# Editing a minibinder against OmpH

The target is the outer membrane chaperone OmpH.

Target sequence: MNRFLMLLPLALLATVPHAQQSKNRVGLVNVQSVIKSMSGSKTYLDLNAKSSSDLKARQAALQTLATKAARGGAADRAALTKAQQDYAKARDSYVKQIEAAFKPLATKMNTAVAKVAKTNGYSIVMDASVAAQTSLIVHANPGVDLTQAVIKEVK

Starting binder: DKKYYALIGLLSPEDNEKLEKLAKENPGDKKKVVKEMIEFYRAKGVDIDPEEAEEAFLEALKEANQ

Backbone model:
Amino acid sequence: MNRFLMLLPLALLATVPHAQQSKNRVGLVNVQSVIKSMSGSKTYLDLNAKSSSDLKARQAALQTLATKAARGGAADRAALTKAQQDYAKARDSYVKQIEAAFKPLATKMNTAVAKVAKTNGYSIVMDASVAAQTSLIVHANPGVDLTQAVIKEVK
Amino acid sequence: DKKYYALIGLLSPEDNEKLEKLAKENPGDKKKVVKEMIEFYRAKGVDIDPEEAEEAFLEALKEANQ
């Protein structure tokens, strides 16, 4: 009754022969952890932080302007409309910048994911955060987590 | 290999937000979420049959949820 011995073989074995996969299997990758490990990720990470902070501040200002517009005249309503338009332009600008910064990281990560998945017999790979937030995978077997293998591959 | 459906699992942050919203609006409806994911991949040029991919995704998700 030695539980430590059973855990060691389980963690080491990856008990499915990878070269003989014959059906579709889902692997998980923590994409944010991989991105944080990559050289060149600073621009992408800084843009996400800046976008989050700026858009939150603009939303708070919109609430204040909406209160004024409800009690004010045409000038207050025009100020709200302008701020709503500025918010939309800022959001759209951030989306474009974030996607552009993400694209080279995504290209390198996708190459690494493809290699890791092929080597380990996975035909489908998902972002672990998306799988959890959409409830597609609620309780995952630890053996389907490819994050550390992908981190090693992208270095 | 056409059975390799989500290797690029890097939908844009905007697409991922749409999927999360769809899942919240349709709790428990994994099929609807998987269908939308497949359409996002097809829109980005991934050459997959949507019905075949949906079946493969749903079956693989059952095995991953243990």

None of these binders was made or tested, so all structures and binding effects are predictions.

## E20W and V33M

Binder E20 rests against target Q133, and binder V33 against target T134 and L136. Do E20W and V33M disrupt association relative to the template, meaning the best design so far?

Yes, predicted association is disrupted, and the starting binder remains the template. Both new residues keep the same partners, while binder A64 loses target I137. Added bulk may be responsible, but the edits cannot be judged separately.

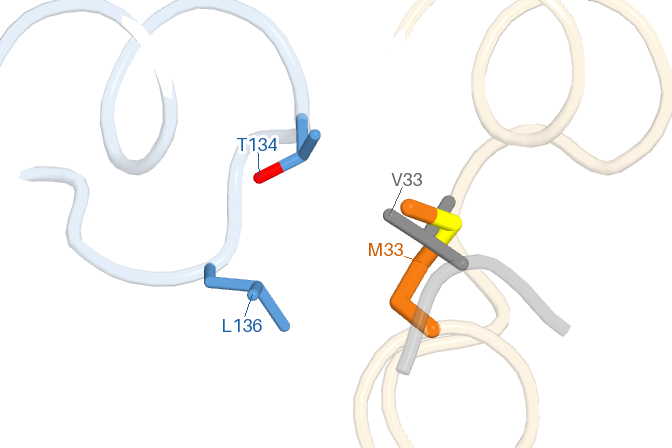
V33M beside target T134 and L136, with the old side chain gray, the new one orange and target residues blue. Each close-up shows one of several predicted models, with close polar atoms joined by dashes; the text counts only contacts that most of the models share.

## S12R

Binder loop residue S12 touches target E99. Is S12R expected to enhance or reduce affinity?

It is expected to do neither, so the template stays. Arginine forms a salt bridge with E99, but binder Y5 loses its packing against target I124, perhaps cancelling the gain.

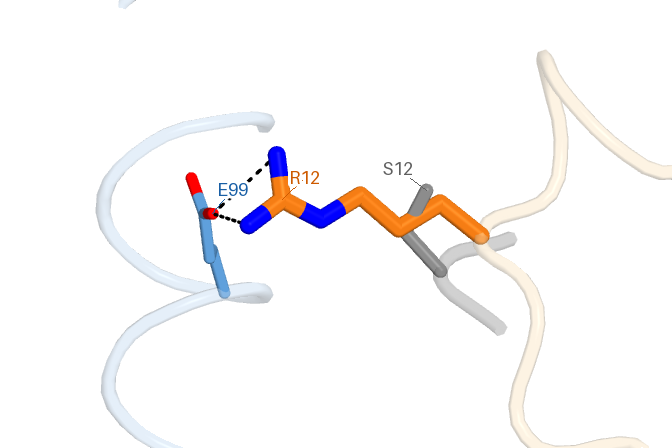
S12R beside target E99.

## N16G

N16, in the binder's first helix, meets target V130. Is a colleague justified in thinking that N16G binds more poorly than the template?

Yes, modelled binding is weaker, and the edit is dropped. Glycine makes no lasting contact, and the binder shifts. Its flexibility may loosen the helix.

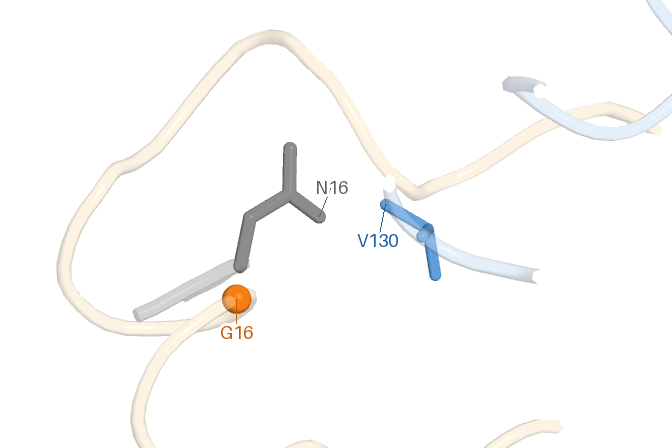
N16G beside target V130.

## A64V

A64, in the binder's third helix, touches target I137. Does A64V weaken or strengthen the grip?

Neither: the predicted grip is essentially unchanged, and alanine stays. Valine reaches target V144 as well as I137 in a shifted pose, but the added hydrophobic contact brings no evident benefit.

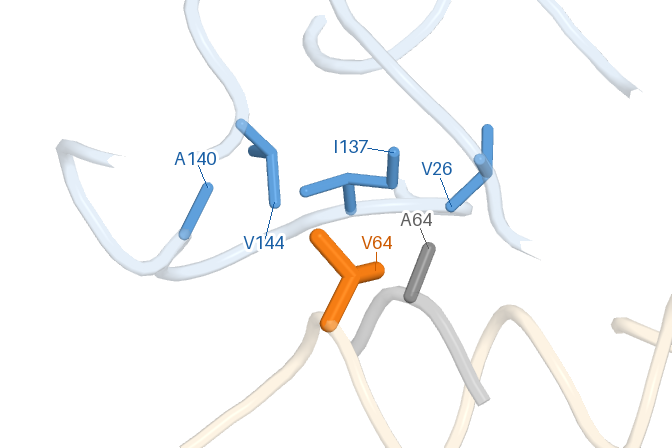
A64V among target V26, I137, A140 and V144.

## K3Y

Binder loop residue K3 only grazes target N24 and S123. Does K3Y improve affinity?

No, computed affinity is steady, and the template stands. Tyrosine finds no stable partner, the binder moves, and its Y5 leaves target I124. This side chain probably contributes little.

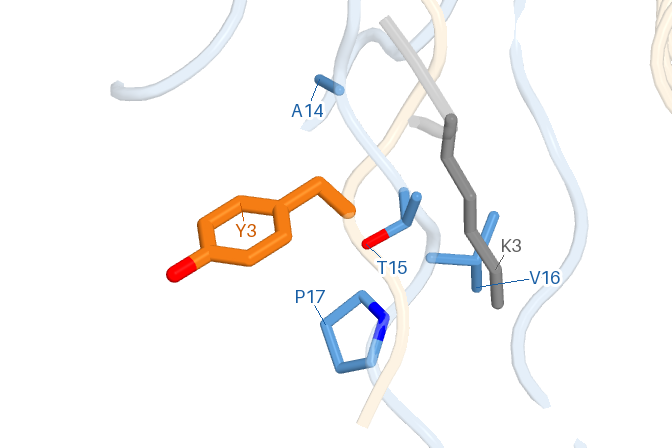
K3Y near target A14, T15, V16 and P17, with the old binder overlaid on the new pose.

## V33W

V33, in the binder's second helix, lies against target T134 and L136. Does V33W disrupt association?

Yes, predicted association is severely disrupted, so valine stays. Tryptophan keeps both partners and adds target M126 and V130, while binder N65 loses its packing against target I137. The large ring may crowd a site better suited to a compact side chain.

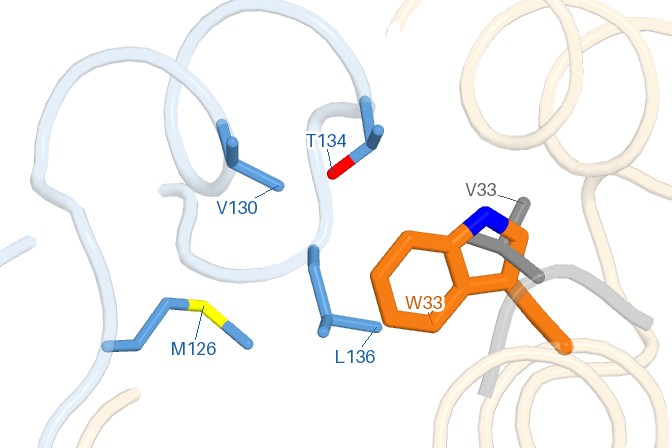
V33W among target M126, V130, T134 and L136.

## A64Y

Binder A64 offers only a methyl group to target I137. Is A64Y expected to enhance or reduce affinity?

Neither is expected, and the edit is left behind. Tyrosine hydrogen-bonds to the backbone of target V26 and touches V26, I137, A140 and V144 as the pose shifts. As with valine, the site seems to accept bulk without rewarding it.

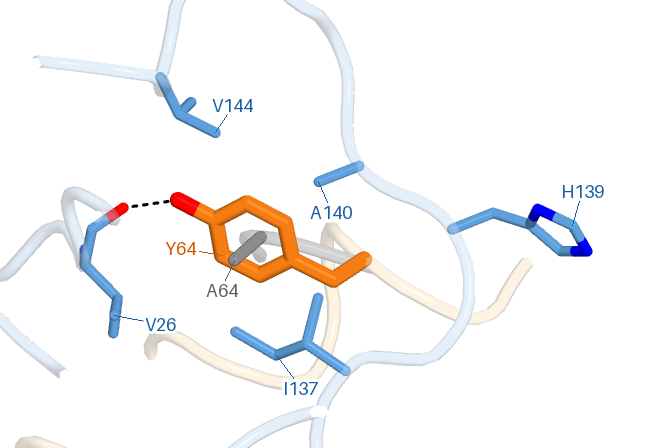
A64Y among target V26, I137, H139, A140 and V144.

## A56K

A56, in the binder's third helix, sits against target N24. Is it true that the A56K design binds more poorly than the template?

Yes, it is predicted to, so alanine remains. Lysine still touches N24, and the contacts do not explain the loss.

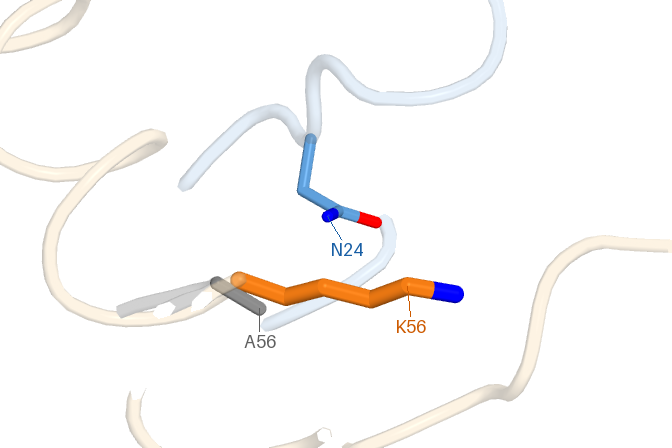
A56K beside target N24.

## Y4W and A60I

Binder loop residue Y4 contacts target A117 and S123, while A60 in the binder's third helix contacts target R25 and V26. Do Y4W and A60I weaken or strengthen the grip?

They weaken the modelled grip and are discarded. Tryptophan merely brushes S123, and isoleucine meets target N24, V26 and I124. Binder Y5, M37 and A56 lose packing, suggesting that one or both larger residues disturb the surrounding fit.

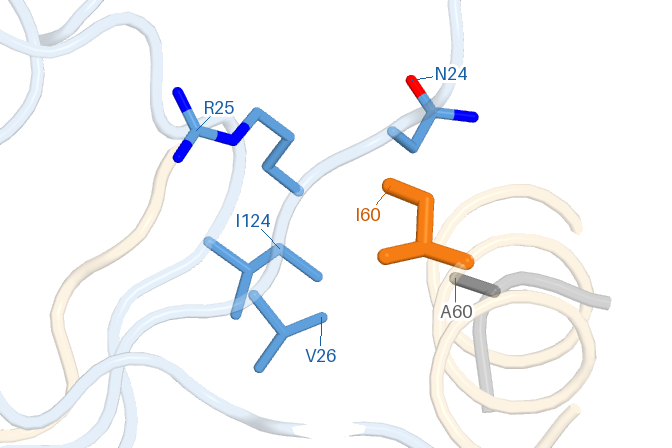
A60I among target N24, R25, V26 and I124.

## K2H

K2, in the binder's opening loop, has no consistent target partner. Does K2H improve affinity?

Yes, predicted affinity improves, and this design becomes the template. Histidine only skims target Q21, which hardly explains the gain. Shedding positive charge near target K23 might help.

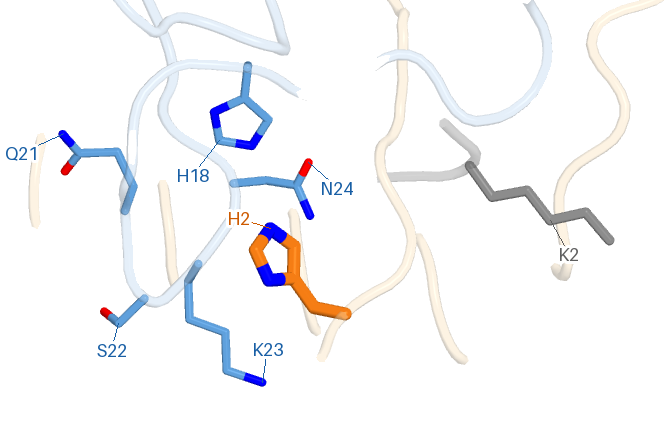
K2H near target H18, Q21, S22, K23 and N24, with the old binder overlaid.

## Y4I

Binder Y4 now lightly touches target N24, Y122 and S123. Does Y4I disrupt association?

Yes, computed association is disrupted, so tyrosine stays. Isoleucine packs against target A117, K118 and S123, but the binder shifts, gaining contacts through its I8 and F57 while losing others through L10, P13 and A64. The rearrangement may cost more than it returns.

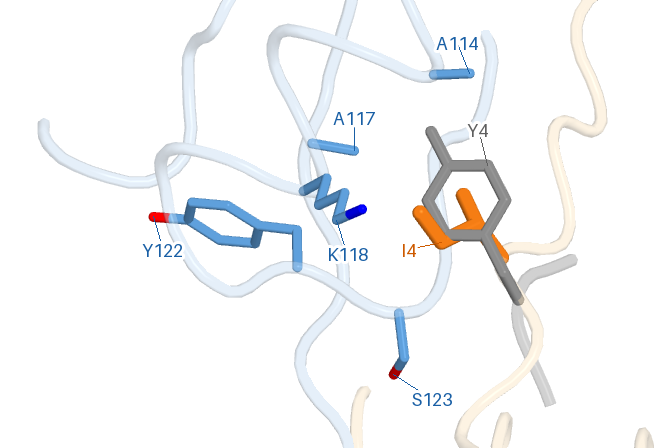
Y4I near target A114, A117, K118, Y122 and S123, with the old binder overlaid.

## Y4I and A6N

Binder Y4 grazes target N24, Y122 and S123, and A6 on the binder's strand also brushes S123. Are Y4I and A6N together expected to enhance or reduce affinity?

They are expected to reduce it greatly, and the template holds. Isoleucine meets target A117 and K118, and asparagine meets target V113 in a shifted pose. A polar amide against that hydrophobic side chain may deepen the loss seen with Y4I alone.

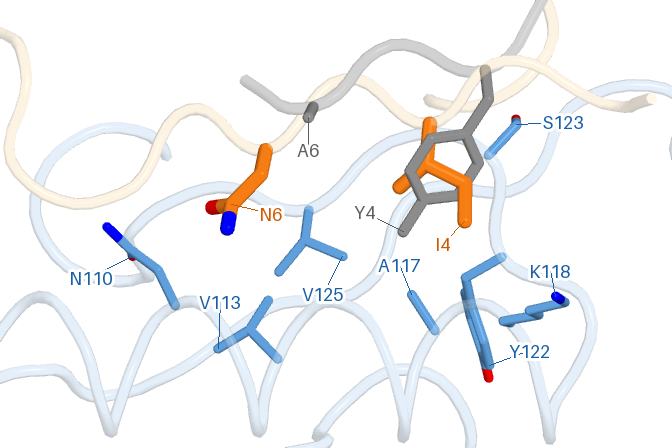
Y4I and A6N near target V113, A117, K118 and S123, with the old binder overlaid.

## E20K

E20, in the binder's first helix, touches target Q133. Does the E20K design bind more poorly than the template, as a colleague suspects?

No, predicted binding is comparable, and the template is unchanged. Lysine keeps the Q133 contact, and this neutral partner seems indifferent to the charge reversal.

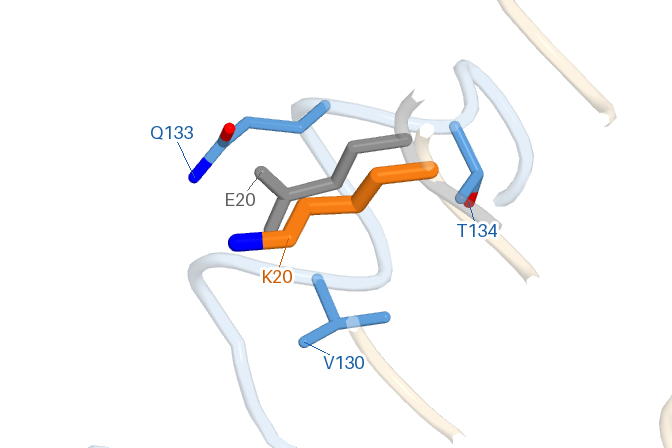
E20K beside target V130, Q133 and T134.

## A6N and F57L

Binder A6 scarcely reaches target S123, and F57 in the binder's third helix rests on target I124. Do A6N and F57L weaken or strengthen the grip?

They strengthen the predicted grip, and both join K2H in the template. Asparagine hydrogen-bonds to target N110 and packs against V125, while leucine touches target V26 and I124. As the binder shifts, its Y4 gains target A114 and V125, and its Y5 adds a backbone hydrogen bond to V125, although binder L10, P13 and N16 lose contacts.

Here the amide finds a polar partner that it lacks alongside Y4I, which may explain the contrast. Neither edit can be credited alone.

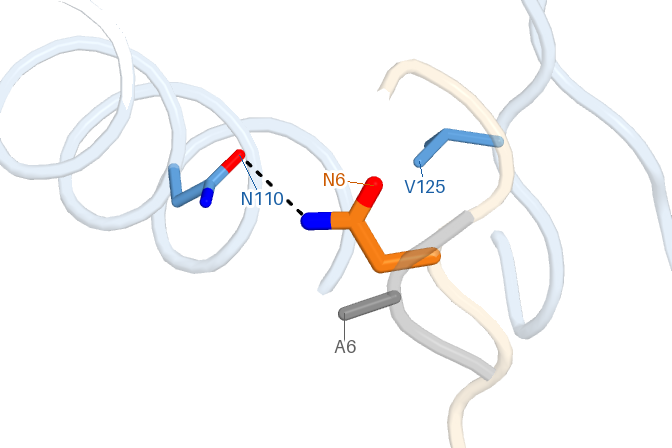
A6N beside target N110 and V125, with the old binder overlaid.

## I8A and V34I

Binder loop residue I8 nestles among target V31, M109, V113, V125 and M126, while V34 in the binder's second helix touches target L136. Do I8A and V34I improve affinity?

No, modelled affinity drops, and neither is kept. Alanine retains just a backbone hydrogen bond with V125, while the new isoleucine still meets L136. Emptying the hydrophobic pocket is the likelier cause, though it is not isolated.

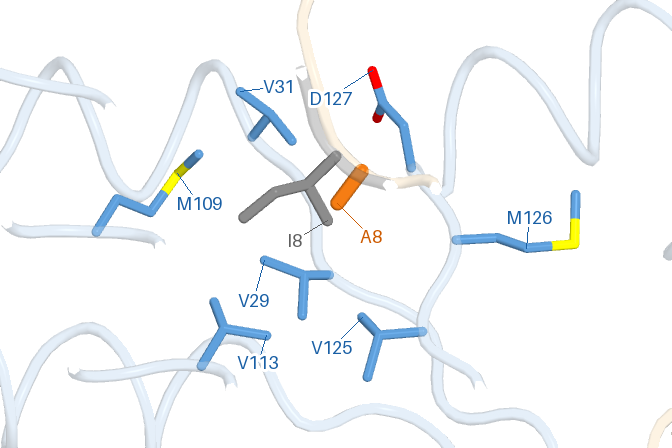
I8A among target V31, M109, V113, V125 and M126.

## Y5L and E20K

Y5 on the binder's strand pairs its backbone with target S123 and V125 and lies against I124, while binder E20 now grazes target Q133. Do Y5L and E20K disrupt association?

No, predicted association is unaffected, and the template stays. Leucine touches target N24 and I124, hydrogen-bonding to N24 through its backbone, and lysine meets Q133. Binder N6 loses its bond to target N110, but binder L7 now pairs with S123, so the strand may compensate by sliding.

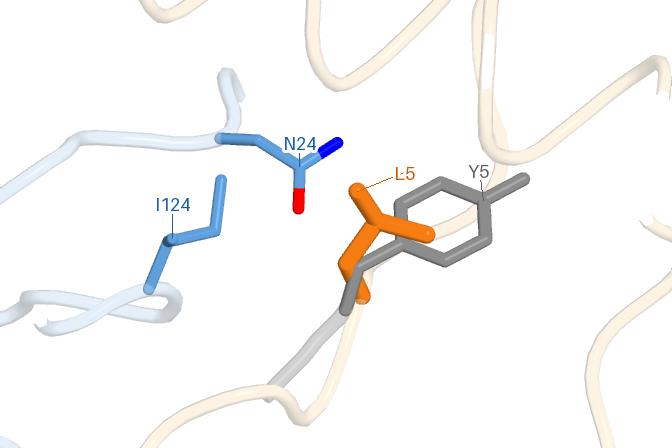
Y5L beside target N24 and I124, with the old binder overlaid.

## L7F and N65R

L7 on the binder's strand pairs with the backbone of target V125 and D127 and touches M126. Binder loop residue N65 hydrogen-bonds to the backbone of target L136 and V138 and touches I137. Are L7F and N65R expected to enhance or reduce affinity?

Neither is expected, so they are not adopted. Phenylalanine keeps leucine's contacts and adds target I124, while arginine only brushes target L136 and H139. Binder K30 gains a hydrogen bond to the backbone of target S135. Gains and losses may balance.

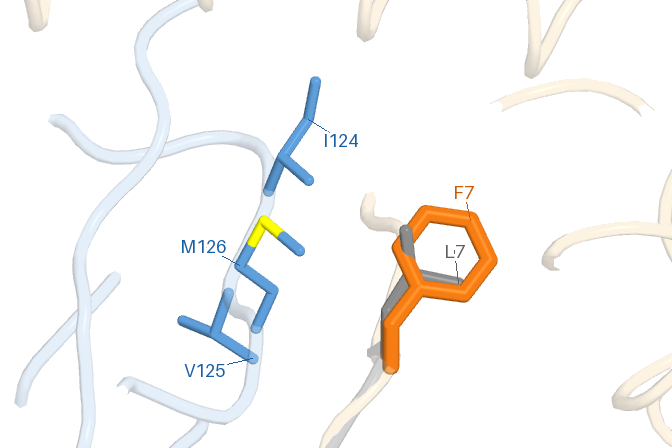
L7F beside target I124, V125 and M126.

## K2H, A6N and F57L together

The best design carries these edits and is predicted to bind far better than the starting binder, with a confidently modelled interface.

Final binder: DHKYYNLIGLLSPEDNEKLEKLAKENPGDKKKVVKEMIEFYRAKGVDIDPEEAEEALLEALKEANQ

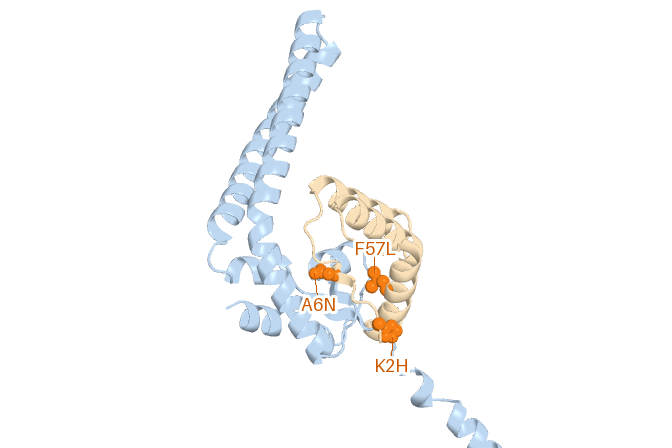
The final complex, with the target pale blue, the binder pale orange and the changed side chains as orange spheres.

The predictions favor a binder strand whose positions 5 and 7 pair with the backbone of target S123, V125 and D127, with leucine or an aromatic residue apparently tolerated at each. Around it, they favor binder H2 against target K23, N24 and S123, binder Y4 against target A114 and V125, and a substantial hydrophobic residue at binder position 8. Binder N6, offering an amide to target N110, is favored together with binder L57 against target V26 and I124.

On the binder's helices, the predictions favor compact residues: valine at 33 and alanine at 56 and possibly 60. They disfavor tryptophan at 33, lysine at 56, glycine at 16 and isoleucine at 4. Extra contacts from binder positions 12 or 64 bring no predicted gain.